# Designing a minibinder for a DUF962 domain-containing protein from Chytriomycetaceae

Target sequence: MLQAGLFDFKRQYCQYAEYHNDKTNQAIHSVFVPTLLFTAYAMVATYNPSVMWAVAAGYSTYYTILQPVIGGSAGVLVMLGAAGAHAFALNGEAWLGVNPFTVALGVHAFSWIAQFYGHGVHERRAPALLDNLLQAVVLAPFFVWSHAIFDLGFMPKLHKELQDETDKRVAAFKAKK

Starting design: SPEEEMMEKNMELLKLYLEALYYMMIFFEYFYKRMDLRDYYPDDSPEIIEVSRKIAESGEKIREIVKKIIKVLQ

Backbone model:
């Protein structure tokens, strides 16, 4: 079932952001979300590089539709990461003496565990993954990047608008506890 | 061929891993719910017992899958 507002940047952002409001959890995700994507792409590339590139193009296109500036730049980073993942799939055994698929799988699994830790210990709020699969599987890299560029001072009016809404959602959650 | 055998092994590992990830999501969802419920209920309450049962069931599924993954990696 498709989520309502599939192309609604503010709705998707704030739905993600209310579960990733803690600074330490955000820092954990800033490391492990890109790592999840890279290792997933590497695993797909060991199977079929054309499939990996099609998926990367789909991610990049969707991000750009959601927000041209933030999503377009995120899409460029996704395509660069896909190139790196492709290179790792082809050359990782020669570089490191290890099976690239097995390494990617292990690192991918560890990255999920690290993020579960961030939610349990630092966010103290379940990510509601089964209810938010689109954010978890597809949109997390985009929103990690969005947070990074906002922290660098880009697009401050948009950042404030999004943070004000996120703060309302977090306050509503805490009032219900 | 060795390449075909490696691809089949990788696909089996991927299928097992995706199944484990599904149960890990369930496990942690109920684990977090239990953390919240423990603010209000003692551990012998029906609410805690039911959530603890779901945690144990998903944990057992994960354990079974990990054993299969280890066998494939041997």
């Amino acid at each position: 079932m498709l989520q309502a507002g599939l192309f609604d940047f503010k709705r998707q952002y704030c739905q993600y952001a209310e579960y990733h409001n803690d600074k330490t959890n955000q820092a954990i995700h800033s490391v492990f979300v890109p790592t999840l994507l890279f290792t997933a792409y590497a695993m797909v590339a060991t199977y079929n590089p054309s499939v990996m590139w099609a998926v990367a193009a789909g991610y990049s296109t969707y991000y750009t539709i959601l927000q041209p500036v933030i999503g377009g730049s995120a899409g460029v980073l996704v395509m660069l990461g896909a190139a790196g993942a492709h290179a790792f799939a082809l050359n990782g055994e020669a570089w490191l003496g290890v099976n690239p698929f097995t390494v990617a799988l292990g690192v991918h699994a560890f990255s999920w565990i690290a993020q579960f830790y961030g939610h349990g210990v630092h966010e103290r709020r379940a990510p509601a993954l089964l209810d938010n699969l689109l954010q978890a599987v597809v949109l997390a890299p985009f929103f990690v990047w969005s947070h990074a560029i906002f922290d660098l001072g880009f697009m401050p009016k948009l950042h404030k608008e999004l943070q004000d809404e996120t703060d309302k959602r977090v306050a509503a959650f805490k009032a219900k506890k | 061929s060795p390449e075909e055998e490696m691809m089949e092994k990788n696909m089996e590992l991927l299928k097992l891993y995706l199944e484990a990830l599904y149960y890990m999501m369930i496990f942690f969802e109920y684990f977090y719910k239990r953390m919240d419920l423990r603010d209000y209920y003692p551990d012998d309450s029906p609410e805690i017992i039911e959530v603890s049962r779901k945690i144990a069931e998903s944990g057992e599924k994960i354990r079974e899958i990990v054993k299969k993954i280890i066998k494939v990696l041997q």

Nothing was measured in a lab: the structures and the effect of every change are computational predictions.

## Along the binder's first helix

Trial 1 changed the binder's Asn10, which lay against the target's Phe101, to Ile. The change was predicted to be harmful, and the starting design remained the parent, the best design so far. The variant could not be placed reliably on the target. A branched, nonpolar side chain may suit this spot less well than a polar amide.

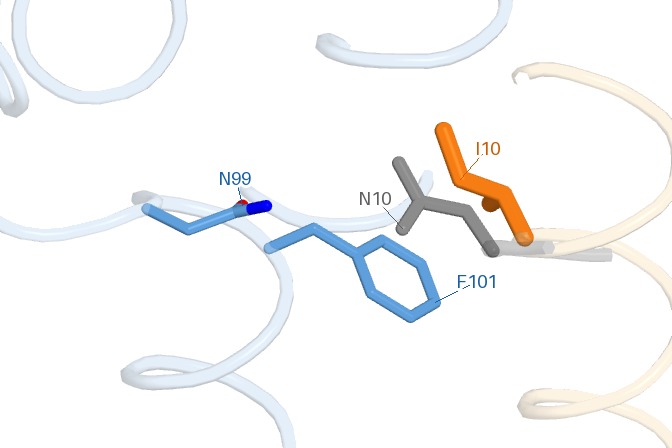
Asn10 to Ile, laid onto the parent's pose, with the old side chain in gray, the new one in orange and the target's Asn99 and Phe101 in blue. Each close-up shows one of several predicted models, with close polar atoms joined by dashes; a bond that most other predictions lack is treated as absent in the text.

In trial 2, binder Phe31, which had no stable contact with the target, went to Trp. This was a predicted gain and was carried forward. Trp31 just reached the target's Gly120, while binder Met11 lost its contact with target Tyr47. The larger ring may cover a little more surface, but so light a touch hardly explains the result.

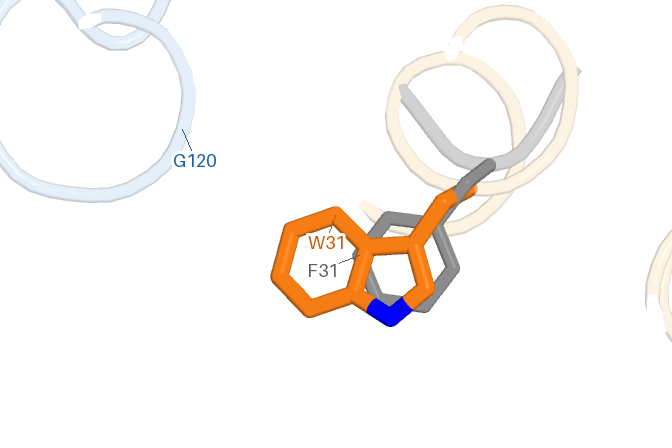
Phe31 to Trp beside the target's Gly120.

Trial 3 combined Leu14 to Tyr with Asp39 to Asn. These binder residues had only grazed the target's Phe101 and Lys177, respectively. The pair was predicted to impair binding severely and left no dependable pose. Either crowding by the ring or the loss of a negative charge near the lysine could have been responsible.

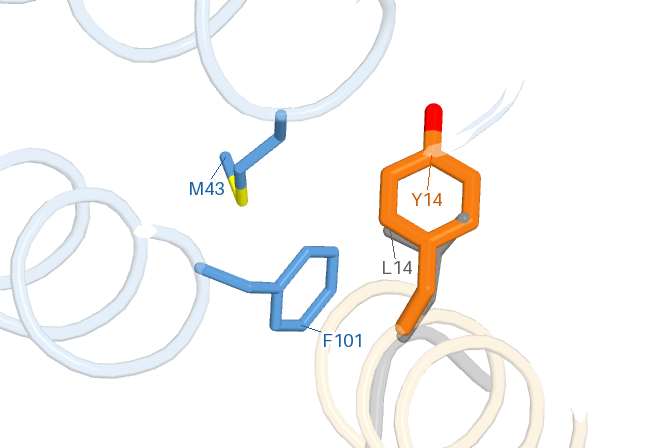
Leu14 to Tyr near the target's Met43 and Phe101.

## Around the target's Phe101

Trial 4 changed binder Leu13 to Lys and Leu14 to Ile. The first had rested on the target's Phe101, and the second had brushed it. A predicted loss followed. Lys13 still met Phe101, Ile14 lay against target Met43 and Phe101, and binder Met11 returned to target Tyr47. The added contacts did not pay off, perhaps because a charge now sat beside a hydrophobic ring, though neither change was tried alone.

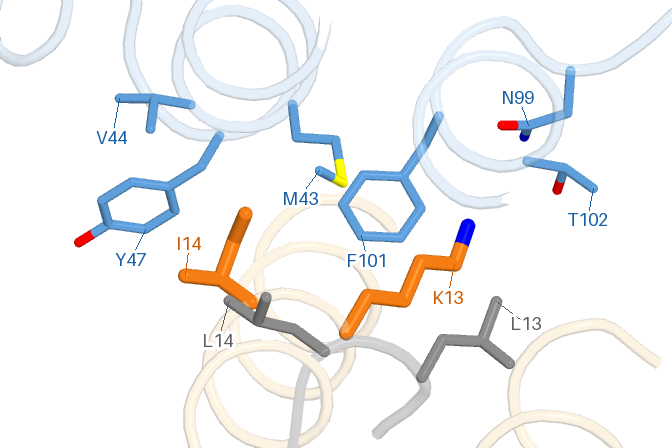
Leu13 to Lys and Leu14 to Ile, with the target's Met43, Val44, Tyr47 and Phe101.

Trial 5 paired Leu14 to Val with Glu29 to Pro in the binder. Leu14 had skimmed the target's Phe101, and Glu29 the target loop from Ala126 to Leu129. The result was predicted to be very harmful, with no reliable placement. Proline is the likelier cause, since it cannot donate the backbone hydrogen bond a helix needs, but the shorter valine may have contributed.

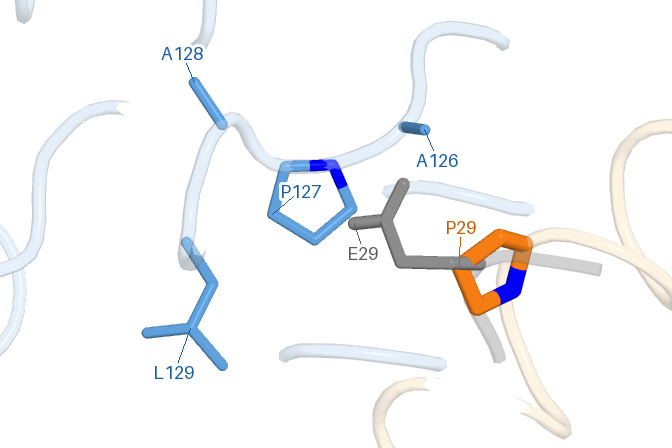
Glu29 to Pro beside the target's Ala126, Pro127, Ala128 and Leu129.

## Facing the target's Phe116 and His108

Trial 6 changed binder Tyr32 to Phe and Met35 to Gln. Tyr32 had hydrogen-bonded to the backbone of the target's Phe116 and contacted its His119, Gly120, Ala126 and Pro127. Met35 had lain on target Gly120 and Arg124. Together the changes were predicted to impair binding, and the pose became uncertain. Phe keeps the ring but lacks the hydroxyl, so the missing hydrogen bond is a plausible cause, as is the more polar residue at 35.

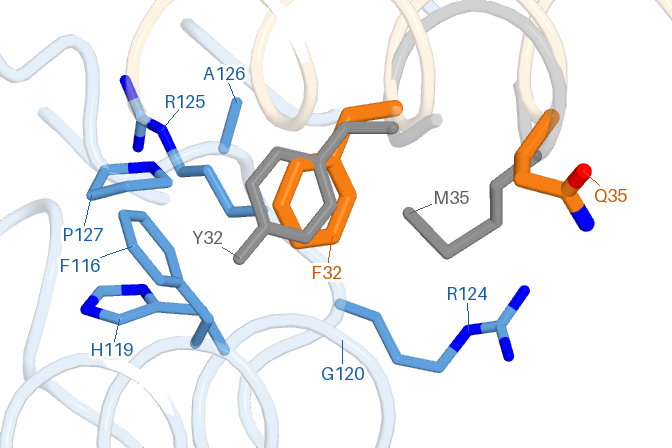
Tyr32 to Phe and Met35 to Gln, with the target's Phe116, His119, Gly120 and Arg124.

Trial 7 took binder Phe28, which sat against the target's Phe116, to Trp. The prediction was a loss. Trp28 still met only Phe116, while binder Met24 lost that residue and binder Tyr17 lost a hydrogen bond to target His108. In this parent, the larger ring seemed to disturb other contacts without finding new partners.

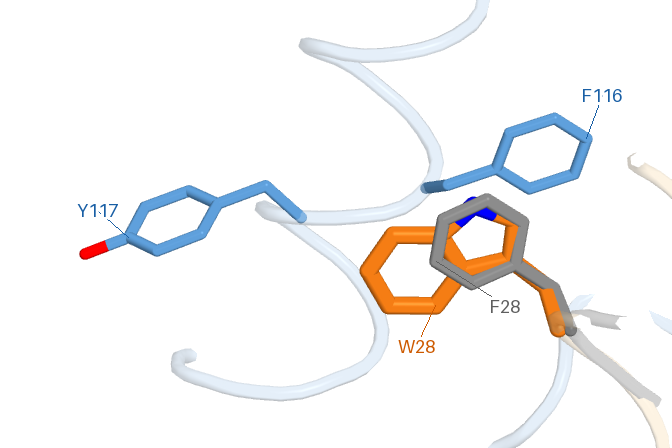
Phe28 to Trp beside the target's Phe116 and Tyr117.

Two binder tyrosines were replaced in trial 8: Tyr17 to Gly and Tyr32 to Lys. Tyr17 had covered the target's Leu105, His108 and Ala109 and hydrogen-bonded to His108. Tyr32 had bonded to the backbone of target Phe116 and touched the nearby helix end and loop. The predicted loss was large, and no trustworthy pose remained. Two rings that combined packing with hydrogen bonding went at once, and glycine may also have loosened the helix.

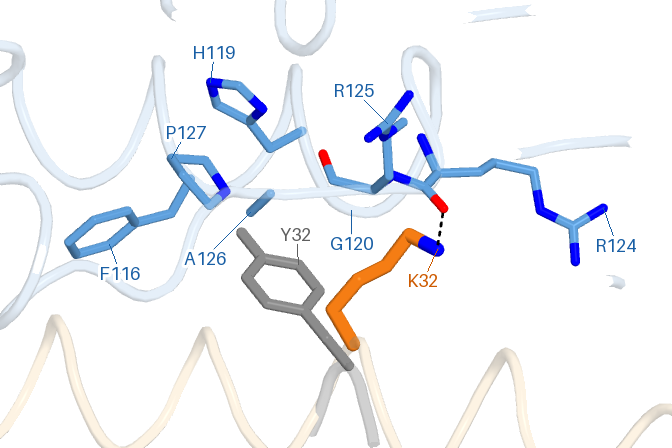
Tyr32 to Lys among the target's Phe116, His119, Gly120, Ala126 and Pro127.

Trial 9 changed binder Leu14 to Trp and Tyr17 to Met. Leu14 had been at the edge of the target's Phe101, and Tyr17 had spanned target Leu105, His108 and Ala109, with its hydrogen bond to His108. This combination was predicted to be harmful. Trp14 reached target Met43, Val44 and Phe101, Met17 met target Met43, Leu105 and His108, and binder Met11 regained target Tyr47. The extra hydrophobic contact may not have made up for the lost hydrogen bond, although the tryptophan could itself have been a poor fit.

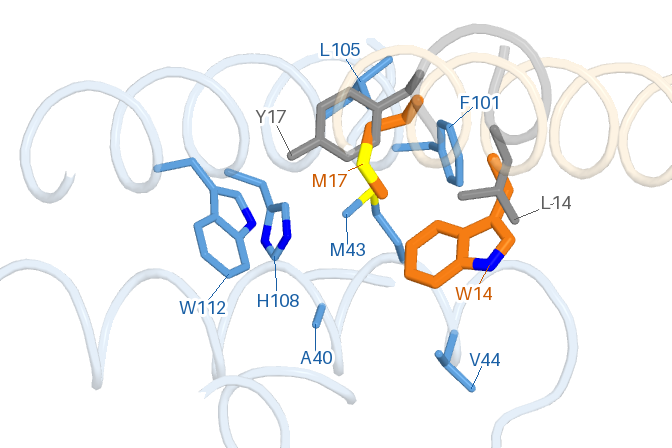
Leu14 to Trp and Tyr17 to Met, with the target's Met43, Val44, Phe101, Leu105 and His108.

## The middle of the helix and the target's Leu130

In trial 10, binder Ile26 went to Asp. The isoleucine had made no lasting contact with the target. The change was predicted to be helpful, and the variant became the parent. Asp26 made no lasting contact either, but binder Tyr22 and Met25 now reached target Leu130, and binder Glu29 settled on target Ala128. Binder Tyr32 gave up target Pro127. The benefit was probably indirect, through a shift in how the helix met this part of the target.

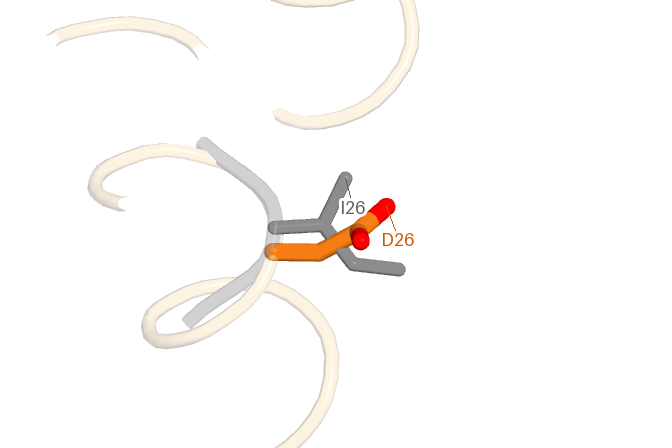
Ile26 to Asp, with no target residue close enough to be drawn.

Trial 11 combined Phe28 to Ala with Leu73 to Lys. Binder Phe28 had leaned on the target's Phe116, while Leu73, on the binder's second helix, had grazed target Thr102. Predicted binding fell sharply, and the variant had no reliable pose. Removing the ring probably left a gap over Phe116, though the lysine may also have upset packing between the binder's helices.

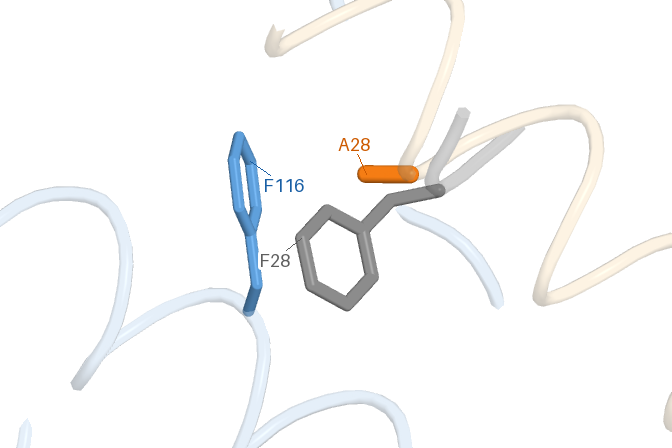
Phe28 to Ala opposite the target's Phe116.

Trial 12 changed binder Leu21, which rested on the target's Trp112, to Tyr, and Leu73, in slight contact with target Thr102, to Phe. This gave a large predicted loss and an uncertain pose. The space over Trp112 may be too tight for a tyrosine, but its effect could not be separated from that of Phe73.

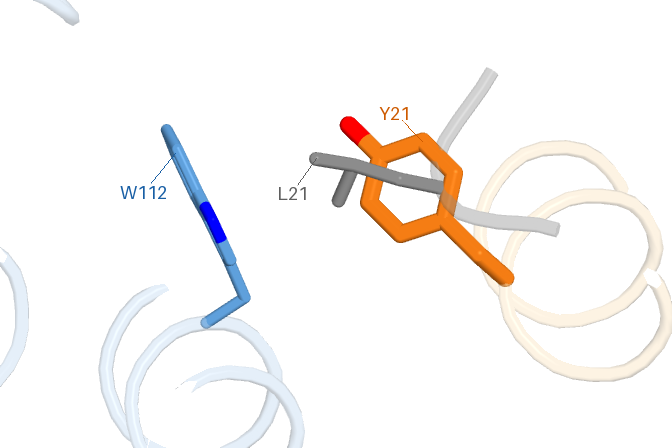
Leu21 to Tyr against the target's Trp112.

## The target's Tyr47 and the loop around Ala128

Trial 13 changed binder Met11 to Leu and Glu29 to Asp. Met11 had no consistent target contact in this parent, and Glu29 lay on the target's Ala128. The pair was predicted to improve binding, and both changes were kept. Leu11 settled on target Tyr47. Asp29 contacted target Ala128 and Leu129 and hydrogen-bonded to the backbone of Leu129 and Leu130. Its shorter side chain probably held the carboxylate at a good distance from those backbone NH groups.

Binder Asn10 also moved from target Phe101 to Thr46 and Tyr47, forming a hydrogen bond to the Thr46 backbone, while binder Tyr17 lost its contacts with target Ala109. With gains in two places, neither change could take sole credit.

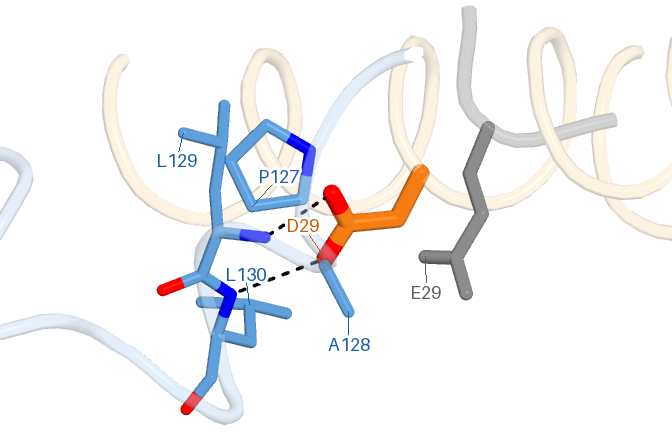
Glu29 to Asp beside the target's Pro127, Ala128, Leu129 and Leu130.

Trial 14 took the binder's new Leu11, lying on the target's Tyr47, to Pro. It was predicted to be strongly harmful, and no dependable pose was found. Proline likely distorted the helix as well as removing the leucine's contact.

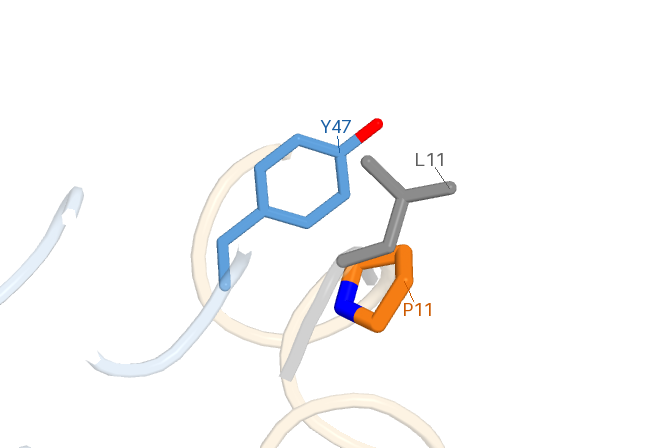
Leu11 to Pro near the target's Tyr47.

## From the target's Trp112 to Leu133, and near Lys176

Trial 15 changed binder Tyr32 to Gln. The tyrosine had hydrogen-bonded to the backbone of the target's Phe116 and Gly120 and packed against both, along with His119 and Ala126. A large predicted loss resulted. Gln32 kept only Ala126. New contacts from binder Leu14, Phe28 and Trp31, to target Phe101, Ala126 and Gly120 respectively, did not compensate. The site appears to need both the ring's surface and its well-placed hydroxyl, which fits the earlier paired trials with Phe and Lys.

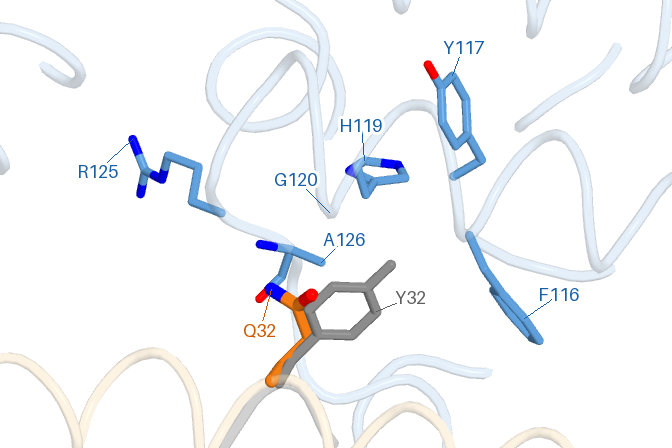
Tyr32 to Gln, with the target's Phe116, His119, Gly120 and Ala126.

Trial 16 combined Asp26 to Tyr with Phe28 to Trp. Binder Asp26 had by now come to touch the target's Leu130, and Phe28 lay on target Phe116. This was a predicted gain, and both changes passed into the parent. Tyr26 stayed on Leu130. Trp28 contacted target Trp112, Gln115, Phe116, His119, Ala126 and Leu129 and hydrogen-bonded to the backbone of Pro127, while binder Leu73 left target Thr102.

The same tryptophan had been a predicted loss in trial 7. The intervening changes, or Tyr26 itself, may have positioned the helix so that the indole could fit between the target's helix and loop and use its NH group. Which change mattered most remained unresolved.

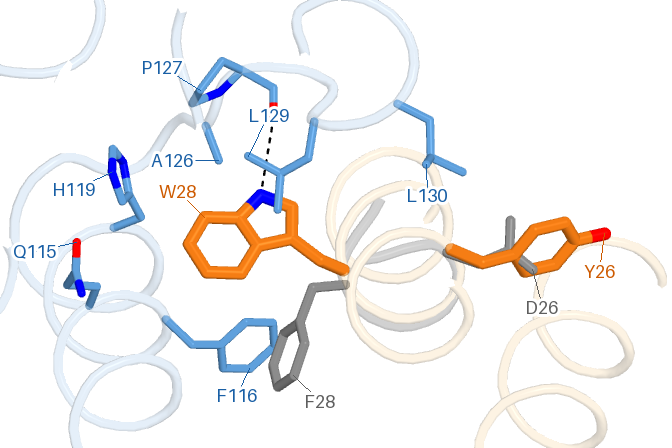
Asp26 to Tyr and Phe28 to Trp, with the target's Gln115, Phe116, His119, Pro127, Leu129 and Leu130.

In trial 17, binder Tyr40, which only brushed the target's Lys176, went to Arg. The change was predicted to impair binding greatly. Arg40 found no stable partner on the target. Repulsion from the target's terminal lysines is possible, but the contacts alone did not account for so large an effect.

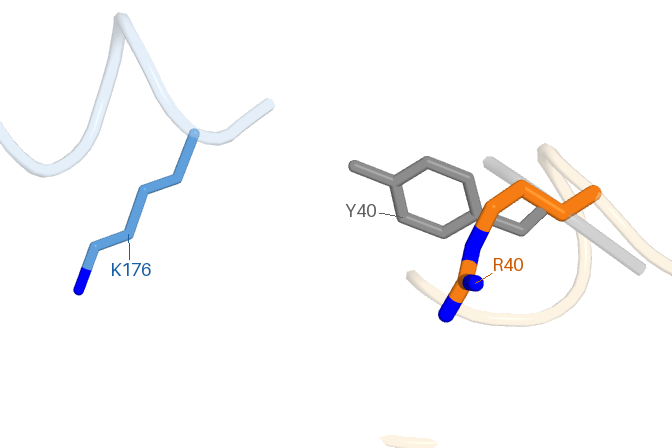
Tyr40 to Arg near the target's Lys176.

Trial 18 changed binder Met25 to Gln. The methionine had nestled among the target's Trp112, Leu129, Leu130 and Leu133. The prediction was a steep loss, with no reliable placement. Glutamine is similar in length, so the likely problem was burying a polar amide in a hydrophobic patch.

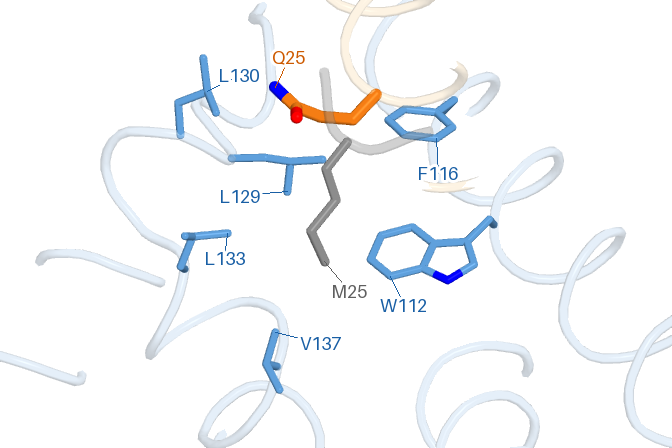
Met25 to Gln among the target's Trp112, Leu129, Leu130 and Leu133.

## What this target wants from a binder

The best design came from trial 16. It had a confidently modelled interface and was predicted to bind far better than the starting design. Its net changes were Met11 to Leu, Ile26 to Tyr, Phe28 to Trp, Glu29 to Asp and Phe31 to Trp.

Final design: SPEEEMMEKNLELLKLYLEALYYMMYFWDYWYKRMDLRDYYPDDSPEIIEVSRKIAESGEKIREIVKKIIKVLQ

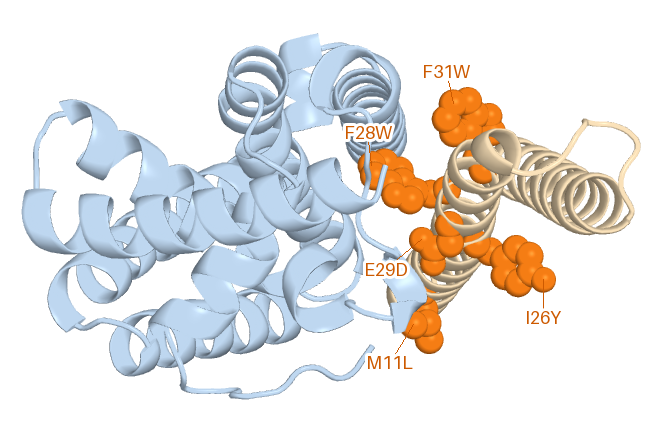
The whole final complex, with the target in pale blue, the binder in pale orange and the side chains that differ from the start as orange spheres.

The predictions favor one long helix with a mostly hydrophobic face and a few precisely placed hydrogen bonds. The clearest single-change evidence supports binder Met25, a nonpolar side chain for the patch between target Trp112 and Leu133, and binder Tyr32, whose ring and hydroxyl meet target Phe116 and Gly120. Around them, the favored binder has Trp31 on target Phe116, a short acid at 29 for the backbone of target Leu129 and Leu130, and Trp28 between the target's helix and loop. Trp28 was favored only in a design that also had Leu11, Tyr26 and Asp29.

Further along, the favored binder keeps Leu21 on target Trp112, Tyr17 hydrogen-bonded to target His108, and Leu13 on target Phe101. Binder Leu11 and Leu14 cover target Tyr47, and polar Asn10 bonds to the backbone of target Thr46. Apart from positions 10 and 11, the support for these choices comes from paired changes and is less certain.

The predictions argue against proline in the binder's long helix, glutamine at 25 or 32, isoleucine at 10 and arginine at 40. They also caution against judging a change by contacts alone, since added packing around target Met43 and Phe101 twice came with a predicted loss.